# Minibinder design against a Desulfovibrio ArsR-family regulator

The target was an ArsR-family transcriptional regulator from Desulfovibrio.

Target sequence: MGMNSSYITALPDDWERVARVFSAMGDATRQRILLLFEPGESISLSSLVATVGLSRTAVSHHVNVLVRAGLLIPRRQGKEVLYRRDLPFALEMLDRVRDYALAELAAEQGERS

Starting binder: SFSKQFRYPIAGILIFEGQEEEKSEELDRFIEEMIELLKKEGDEESEAQASNLEELLERRRKR

A model of the two together, with the target as the first chain:
């Protein structure tokens, strides 16, 4: 009796969110952008553009990828848009990766005999 | 393989999480190991991510 198909079709939606976070974080340019945020800091798009050394269009694209992944939160303030990191959300996603990596390591180390 | 699949996202996770003001020799050692793994790959993207982790480590050690 084959039960493998039901497991695949039952994968939760939050793993698609984890995959989006990983895709967003797995890029050197987006990592440089994230490095600019001190704890609790909000940064305007104009300041990011001035610092990163890419065109406004390229920076805006990367920032939007981070926002769609849930890693940055936009807030309008007057004529500017400010961004800040969504640390609680990102930490929750990181816990899932650590859990999977640790489980895989334990299976390799502990189950050899 | 598994380690290659997670290498880049793990570097991003370390960047995102590692800027908080927590002292951790274990975390710093893990960052150093990730830098070495990325440098062994040798491609431009891996080198760029290793450089990001080096900057992260520098900032952590200034605290």
């Amino acid at each position: 009796m084959g039960m493998n198909s039901s497991y695949i079709t039952a994968l939760p939606d939050d793993w698609e969110r984890v995959a989006r976070v990983f895709s967003a974080m797995g890029d050197a340019t987006r990592q440089r952008i994230l490095l600019l945020f001190e704890p609790g800091e909000s940064i305007s798009l104009s300041s990011l553009v001035a610092t990163v050394g890419l065109s406004r269009t390229a920076v805006s694209h990367h920032v939007n990828v981070l926002v769609r992944a849930g890693l940055l939160i936009p807030r309008r303030q007057g004529k500017e848009v400010l961004y800040r990191r969504d640390l609680p959300f990102a930490l929750e996603m990181l816990d899932r990766v650590r859990d999977y990596a640790l489980a895989e390591l334990a299976a390799e180390q502990g189950e050899r005999s | 393989s598994f380690s290659k699949q997670f290498r880049y996202p793990i570097a991003g996770i370390l960047i995102f999480e590692g800027q908080e003001e927590e002292k951790s020799e274990e975390l710093d050692r893990f960052i150093e190991e990730m830098i070495e793994l990325l440098k062994k790959e040798g491609d431009e993207e891996s080198e760029a991510q290793a450089s990001n982790l080096e900057e992260l480590l520098e900032r952590r050690r200034k605290r």

All structures and outcomes below were predicted by computation, and none was checked in the lab.

## The first helix and the loop after it

Round 1 put tryptophan in place of Tyr8 in the binder's first helix and arginine in place of Glu20 in the following loop. Predicted affinity fell, leaving the starting design as the current lead. Either ring at position 8 lay against target Gly26. Glu20 had formed a salt bridge with target Arg85 and touched Pro39 and Leu87, whereas arginine rested on target Leu91. Reversing the charge probably hurt, even though binder Gln19 gained a hydrogen bond to target Arg85.

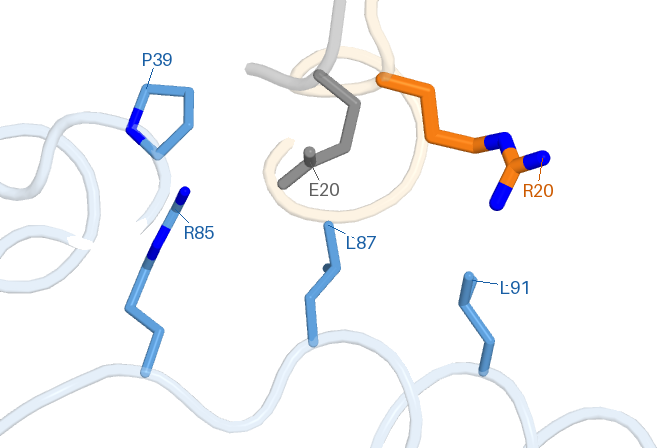
Arginine (orange) in place of Glu20 (gray), with target Pro39, Arg85, Leu87 and Leu91 in blue. Dashes in these pictures mark polar contacts in a single prediction; the discussion ignores those that don't recur across predictions.

With isoleucine in place of Phe2, alanine in place of Pro9 and isoleucine in place of Glu20, predicted affinity also fell in round 2. Position 2 lost its contact with target Glu104, while alanine still met target Phe22. Ile20 kept target Leu87 but had no charge to pair with Arg85.

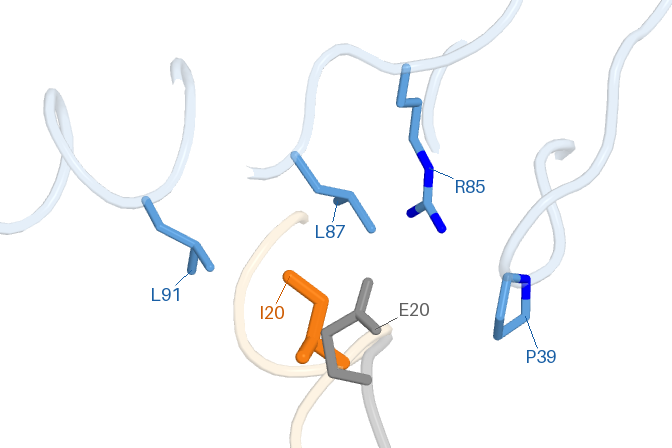
Isoleucine in place of Glu20, with target Pro39, Arg85, Leu87 and Leu91.

Round 3 tried tyrosine in place of Phe6, leucine in place of Glu17 and, in the third helix, threonine in place of Leu56. Predicted affinity dropped, and the binder could not be placed reliably. In the current lead, Phe6 met target Phe22, Leu56 grazed target Leu35, and Glu17 lay on target Leu94 while pairing with Arg98. Leucine could not form that salt bridge, which was one possible cost.

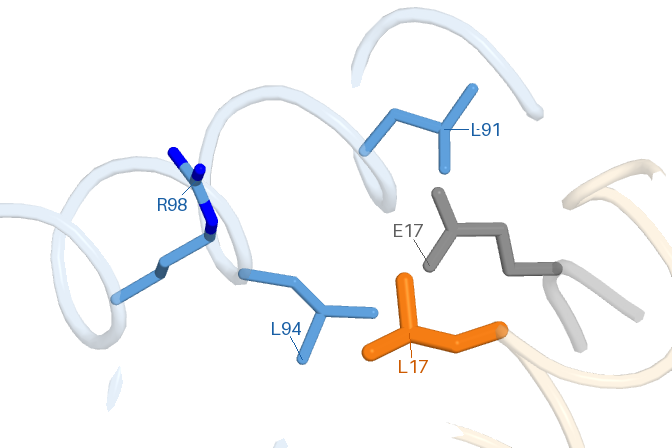
Leucine in place of Glu17, with target Leu91, Leu94 and Arg98.

Leucine in place of Phe2, glutamate in place of Ile13 and leucine in place of Glu45 sent predicted affinity down sharply in round 4. No dependable complex emerged. Ile13 had sat against target Leu94 and Val97, a hydrophobic patch where a carboxylate would probably be costly to bury. The other swaps removed side chains that had touched target Glu104 and hydrogen-bonded to the backbone of target Ala28.

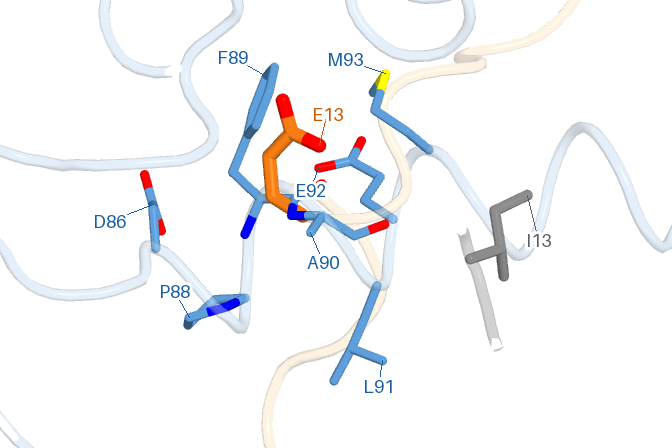
Glutamate in place of Ile13, overlaid on the current lead's pose, with target residues including Ala90, Leu91 and Met93.

Round 5 combined asparagine in place of Gly12, leucine in place of Ile15 and tyrosine in place of Glu20. The fall in predicted affinity was large, and the binding geometry was uncertain. Gly12 had lain just within reach of target Met25 and Gln31, so a side chain there may have caused crowding. The round also changed the residue packed against target Gln31 and Leu35 and removed the loop's salt bridge.

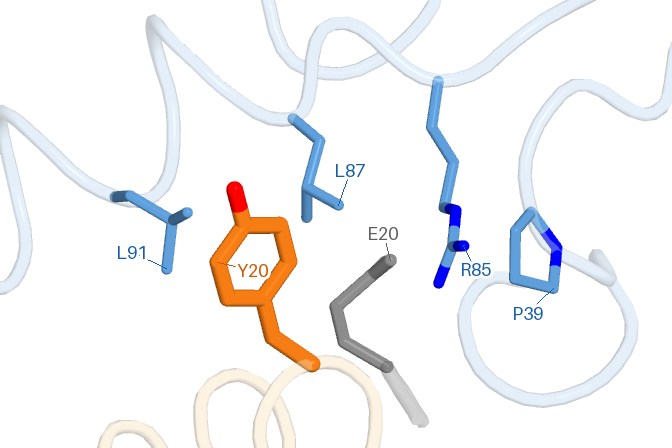
Tyrosine in place of Glu20, with target Pro39, Arg85, Leu87 and Leu91.

In round 6, methionine in place of Pro9 and threonine in place of Glu20 lowered predicted affinity. The longer methionine reached target Val97 as well as Phe22, but binder Phe2 and Phe6 lost their contacts. Threonine only brushed target Leu87 and made no salt bridge. Either swap could have been responsible.

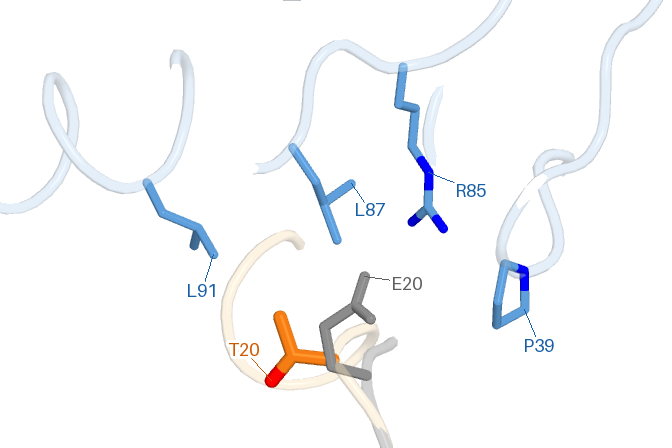
Threonine in place of Glu20, with target Pro39, Arg85, Leu87 and Leu91.

## The target surface from Phe22 to Leu35

Round 7 introduced asparagine in place of Phe6, serine in place of Tyr8 and histidine in place of Glu17. Predicted affinity fell steeply, with no trustworthy placement of the binder. Small polar side chains probably could not cover target Phe22 and Gly26 as the rings had, and histidine lacked the negative charge that had paired with target Arg98.

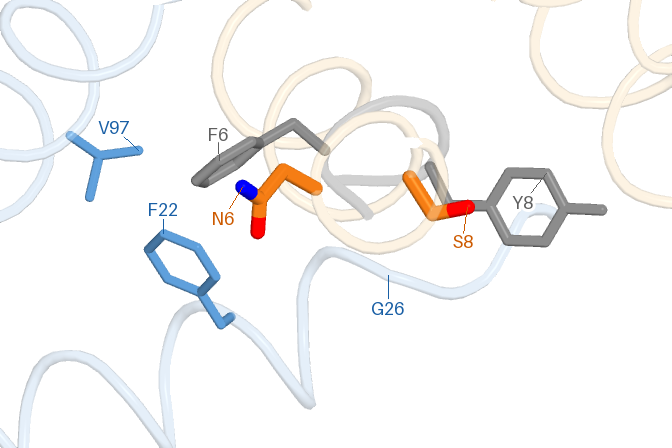
Serine in place of Tyr8 and asparagine in place of Phe6, with target Phe22, Gly26 and Val97.

Leucine in place of Glu20, valine in place of Ala48 and serine in place of Gln49 brought a large drop in predicted affinity in round 8. The new contacts were unresolved. From the third helix, Gln49 had hydrogen-bonded to target Gln31 and the backbone of Gly26, and serine was probably too short to do the same. Valine added bulk where Ala48 had skimmed target Ala28, and the loop again lost its salt bridge.

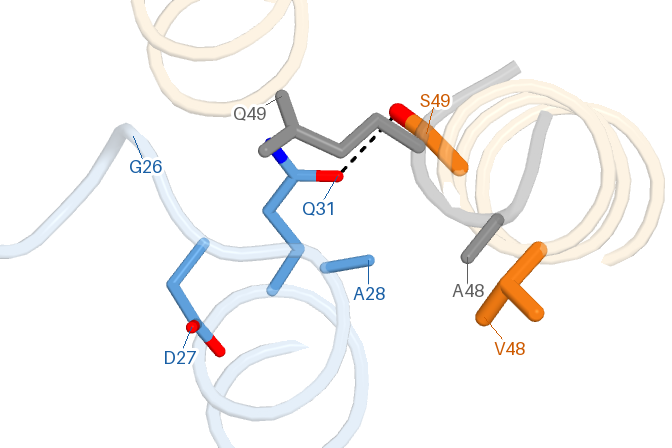
Serine in place of Gln49 and valine in place of Ala48, with target Gly26, Asp27, Ala28 and Gln31.

Round 9 used alanine in place of Phe6, glutamate in place of Gln19 and phenylalanine in place of Leu56. Predicted affinity fell far below the current lead's, and the pose was unreliable. Gln19 had hydrogen-bonded to the backbone of target Leu34, and glutamate lacks its amide donor. Losing the ring on target Phe22 or adding one beside target Leu35 may also have mattered.

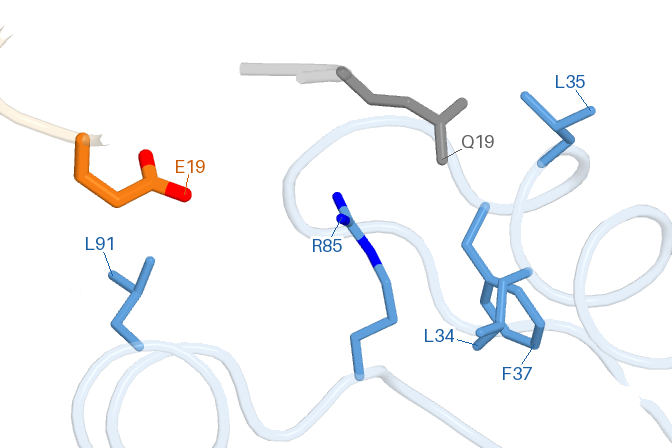
Glutamate in place of Gln19, overlaid on the current lead's pose, with target Leu34, Leu35, Phe37, Arg85 and Leu91.

With tyrosine in place of Phe6, valine in place of Gly12 and glutamine in place of Arg59, round 10 cut predicted affinity heavily. The complex was too uncertain to interpret. As in round 5, filling the space at Gly12 may have crowded target Met25 and Gln31. However, the swaps also added a hydroxyl near target Phe22 and shortened the side chain that had bonded to the backbone of target Leu35.

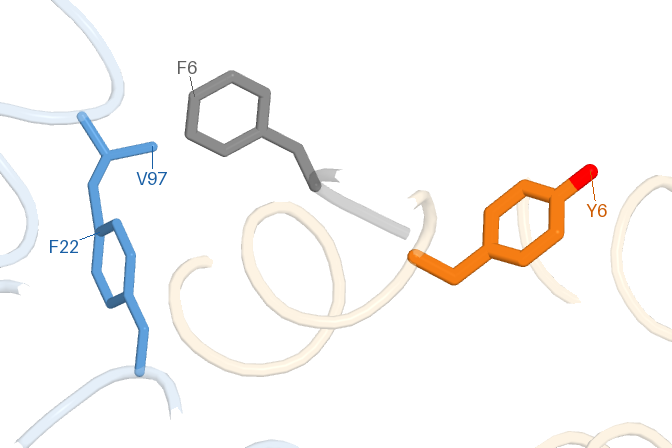
Tyrosine in place of Phe6, overlaid on the current lead's pose, with target Phe22 and Val97.

Round 11 paired phenylalanine in place of Tyr8 with leucine in place of Glu45, and predicted affinity plunged. The binder had no well-defined position. Glu45 had sat near the like-charged target Asp27 but had also hydrogen-bonded to the backbone of Ala28. That bond may have outweighed the repulsion, although the loss of the Tyr8 hydroxyl could not be ruled out as the cause.

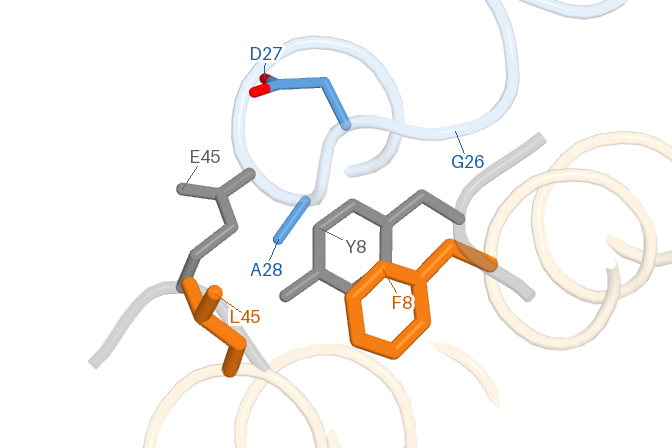
Phenylalanine in place of Tyr8 and leucine in place of Glu45, with target Gly26, Asp27 and Ala28.

## The pocket around target Met25 and Leu71

Round 12 put leucine in place of Phe16, threonine in place of Glu20 and lysine in place of Arg59. Predicted affinity rose, and this variant replaced the starting design as the current lead, carrying all three swaps forward.

Phe16, in the first helix, had contacted target Met25, Leu34, Leu71, Arg85, Leu87 and Ala90. The smaller leucine kept Met25, Leu71 and Ala90 and reached Leu94. Binder Ile15 now met target Met25 and Gln19 bonded to target Arg85, while Phe2 and Phe6 disengaged and Ile13 left target Val97, suggesting that the helix had settled differently.

Lys59 preserved the hydrogen bond to the backbone of target Leu35 and added a salt bridge with target Glu38. Thr20 rested on target Leu91. Since that threonine had accompanied a fall in round 6, the pocket fit and the new charge pair were plausible sources of the gain, but neither was tested alone.

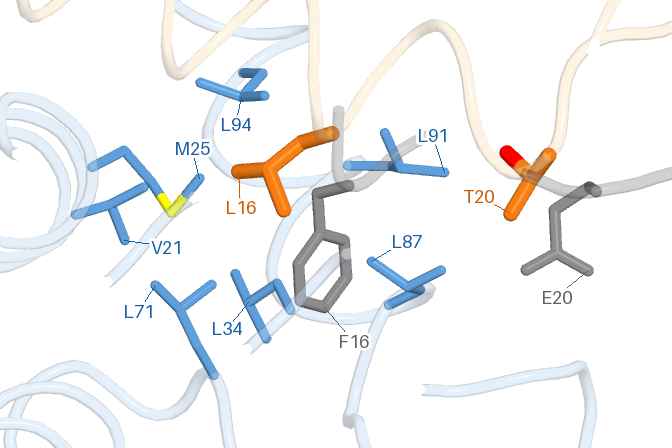
Leucine in place of Phe16 and threonine in place of Glu20, with target residues including Met25, Leu71, Leu91 and Leu94.

## Both helices around target Gln31 and Leu35

Leucine in place of Gln49 and lysine in place of Glu55 made predicted affinity fall sharply in round 13. Leucine still touched target Ala28 but could not hydrogen-bond to Gly26 or Gln31. Glu55 had only grazed target Leu35, and lysine brought a positive charge close to target Arg32. Both changes probably hurt. Binder Leu16 also lost target Leu71, and new hydrogen bonds from binder Tyr8 and Lys59 did not compensate.

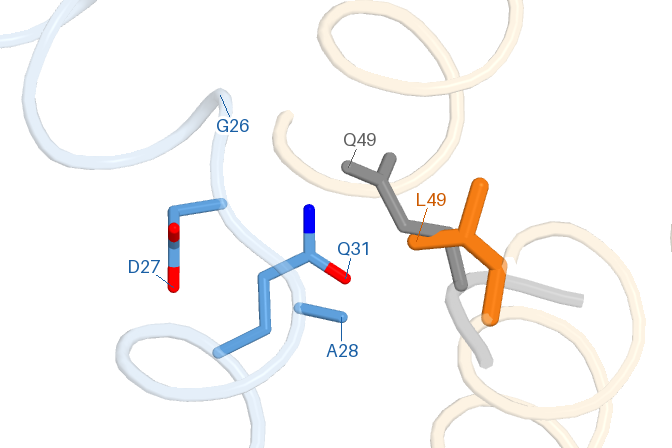
Leucine in place of Gln49, with target Gly26, Asp27, Ala28 and Gln31.

Round 14 tested phenylalanine in place of Ile13, leucine in place of Ile15 and leucine in place of Glu45. Predicted affinity dropped a long way, without a credible bound structure. Ile13 had fitted against target Phe22 and Leu94, and Ile15 against target Met25, Gln31 and Leu35. Their replacements were still hydrophobic, so shape may have mattered, as may the lost Glu45 hydrogen bond.

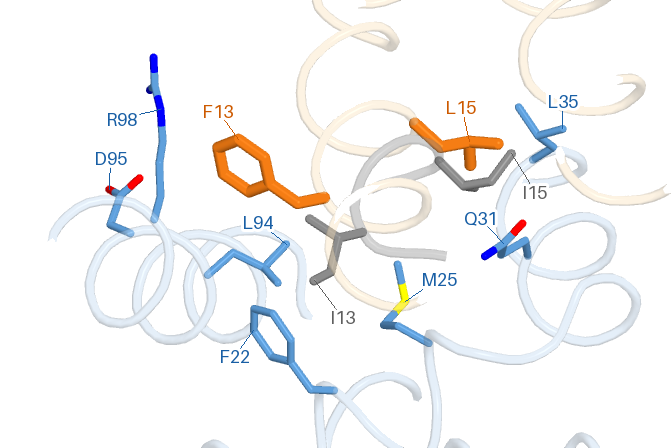
Phenylalanine in place of Ile13 and leucine in place of Ile15, with target residues including Phe22, Met25, Gln31, Leu35 and Leu94.

In round 15, glycine in place of Ala11 and lysine in place of Glu55 produced a steep fall in predicted affinity. Position 11 stayed marginally in touch with target Gln31, and lysine only skimmed target Arg32 and Leu35, so their contacts explained little. Elsewhere, binder Ile15 lost target Met25 and Leu16 lost target Leu71. Glycine may have loosened the first helix, though the lysine shared with round 13 was also a suspect.

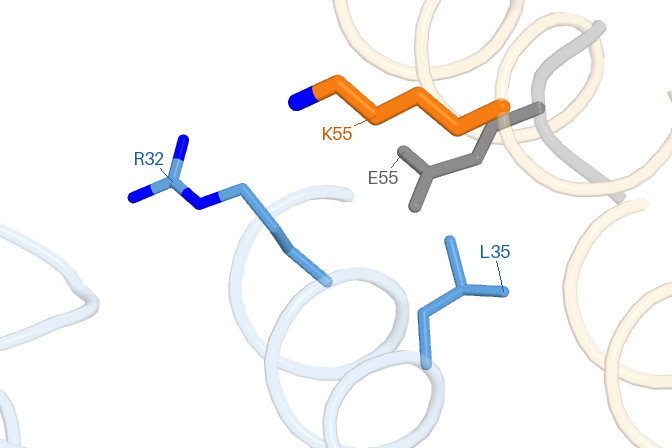
Lysine in place of Glu55, with target Arg32 and Leu35.

Round 16 brought leucine in place of Pro9, arginine in place of Glu45 and proline in place of Leu56. Predicted affinity fell greatly, leaving the pose in doubt. Pro9 had lain on target Phe22 and Leu56 on target Leu35. Proline lacks a backbone NH and may have disrupted the third helix, masking any attraction between the new arginine and target Asp27.

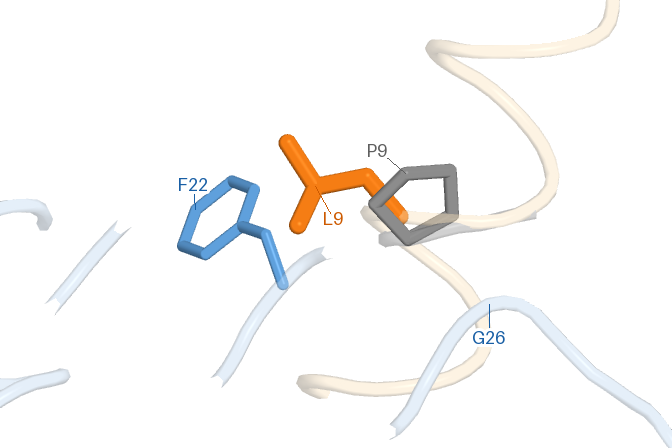
Leucine in place of Pro9, overlaid on the current lead's pose, with target Phe22 and Gly26.

With leucine in place of Gln19 and isoleucine in place of Glu55, predicted affinity rose greatly in round 17, and both swaps joined the current lead. Leu19 gave up glutamine's hydrogen bonds to target Arg85 and the Leu34 backbone but stayed against target Leu87. Ile55 turned a marginal contact with target Leu35 into direct packing. Binder Lys59 now lay against Leu35 too, and Asn52 against target Arg32. Better hydrophobic cover of these target leucines probably outweighed the lost bonds, though each swap's share was unknown.

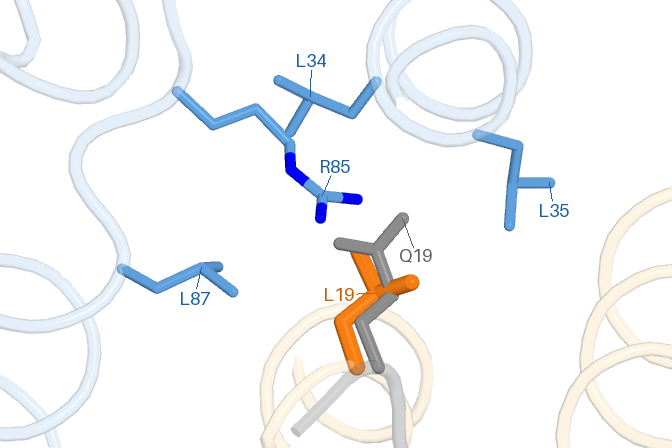
Leucine in place of Gln19, with target Leu34, Leu35, Arg85 and Leu87.

## The whole interface

Round 17 gave the best design overall, with predicted affinity far above that of the start. Its new residues were Leu16, Leu19, Thr20, Ile55 and Lys59, and its interface was modelled with confidence.

Final binder: SFSKQFRYPIAGILILEGLTEEKSEELDRFIEEMIELLKKEGDEESEAQASNLEILLEKRRKR

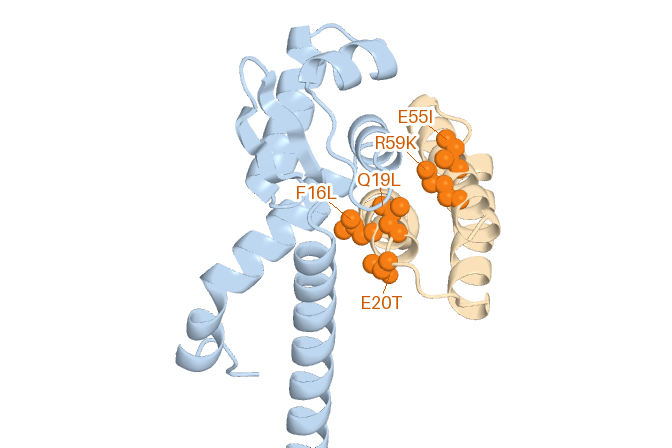
The final complex, with the target pale blue, the binder pale orange and side chains that differ from the start as orange spheres.

Because swaps always came in groups, preferences at single positions remained inferences. On the binder's first helix, the predictions favored medium-sized aliphatic side chains: Ile13 on target Phe22 and Leu94, Ile15 on target Met25 and Leu35, Leu16 in the pocket of target Met25, Leu71 and Ala90, and Leu19 on target Leu87. Tyr8 on target Gly26 and Thr20 on target Leu91 flanked this core.

On the third helix, they favored hydrogen-bonding side chains at Glu45, Gln49 and Asn52, facing target Gly26, Ala28 and Gln31. Further along, hydrophobic Ile55 and Leu56 covered target Leu35, and positively charged Lys59 paired with target Glu38.

The predictions disfavored designs with a larger residue at binder position 12, charge or an aromatic ring at 13, leucine at 45, leucine or serine at 49, lysine at 55, or helix-weakening residues such as glycine at 11 and proline at 56.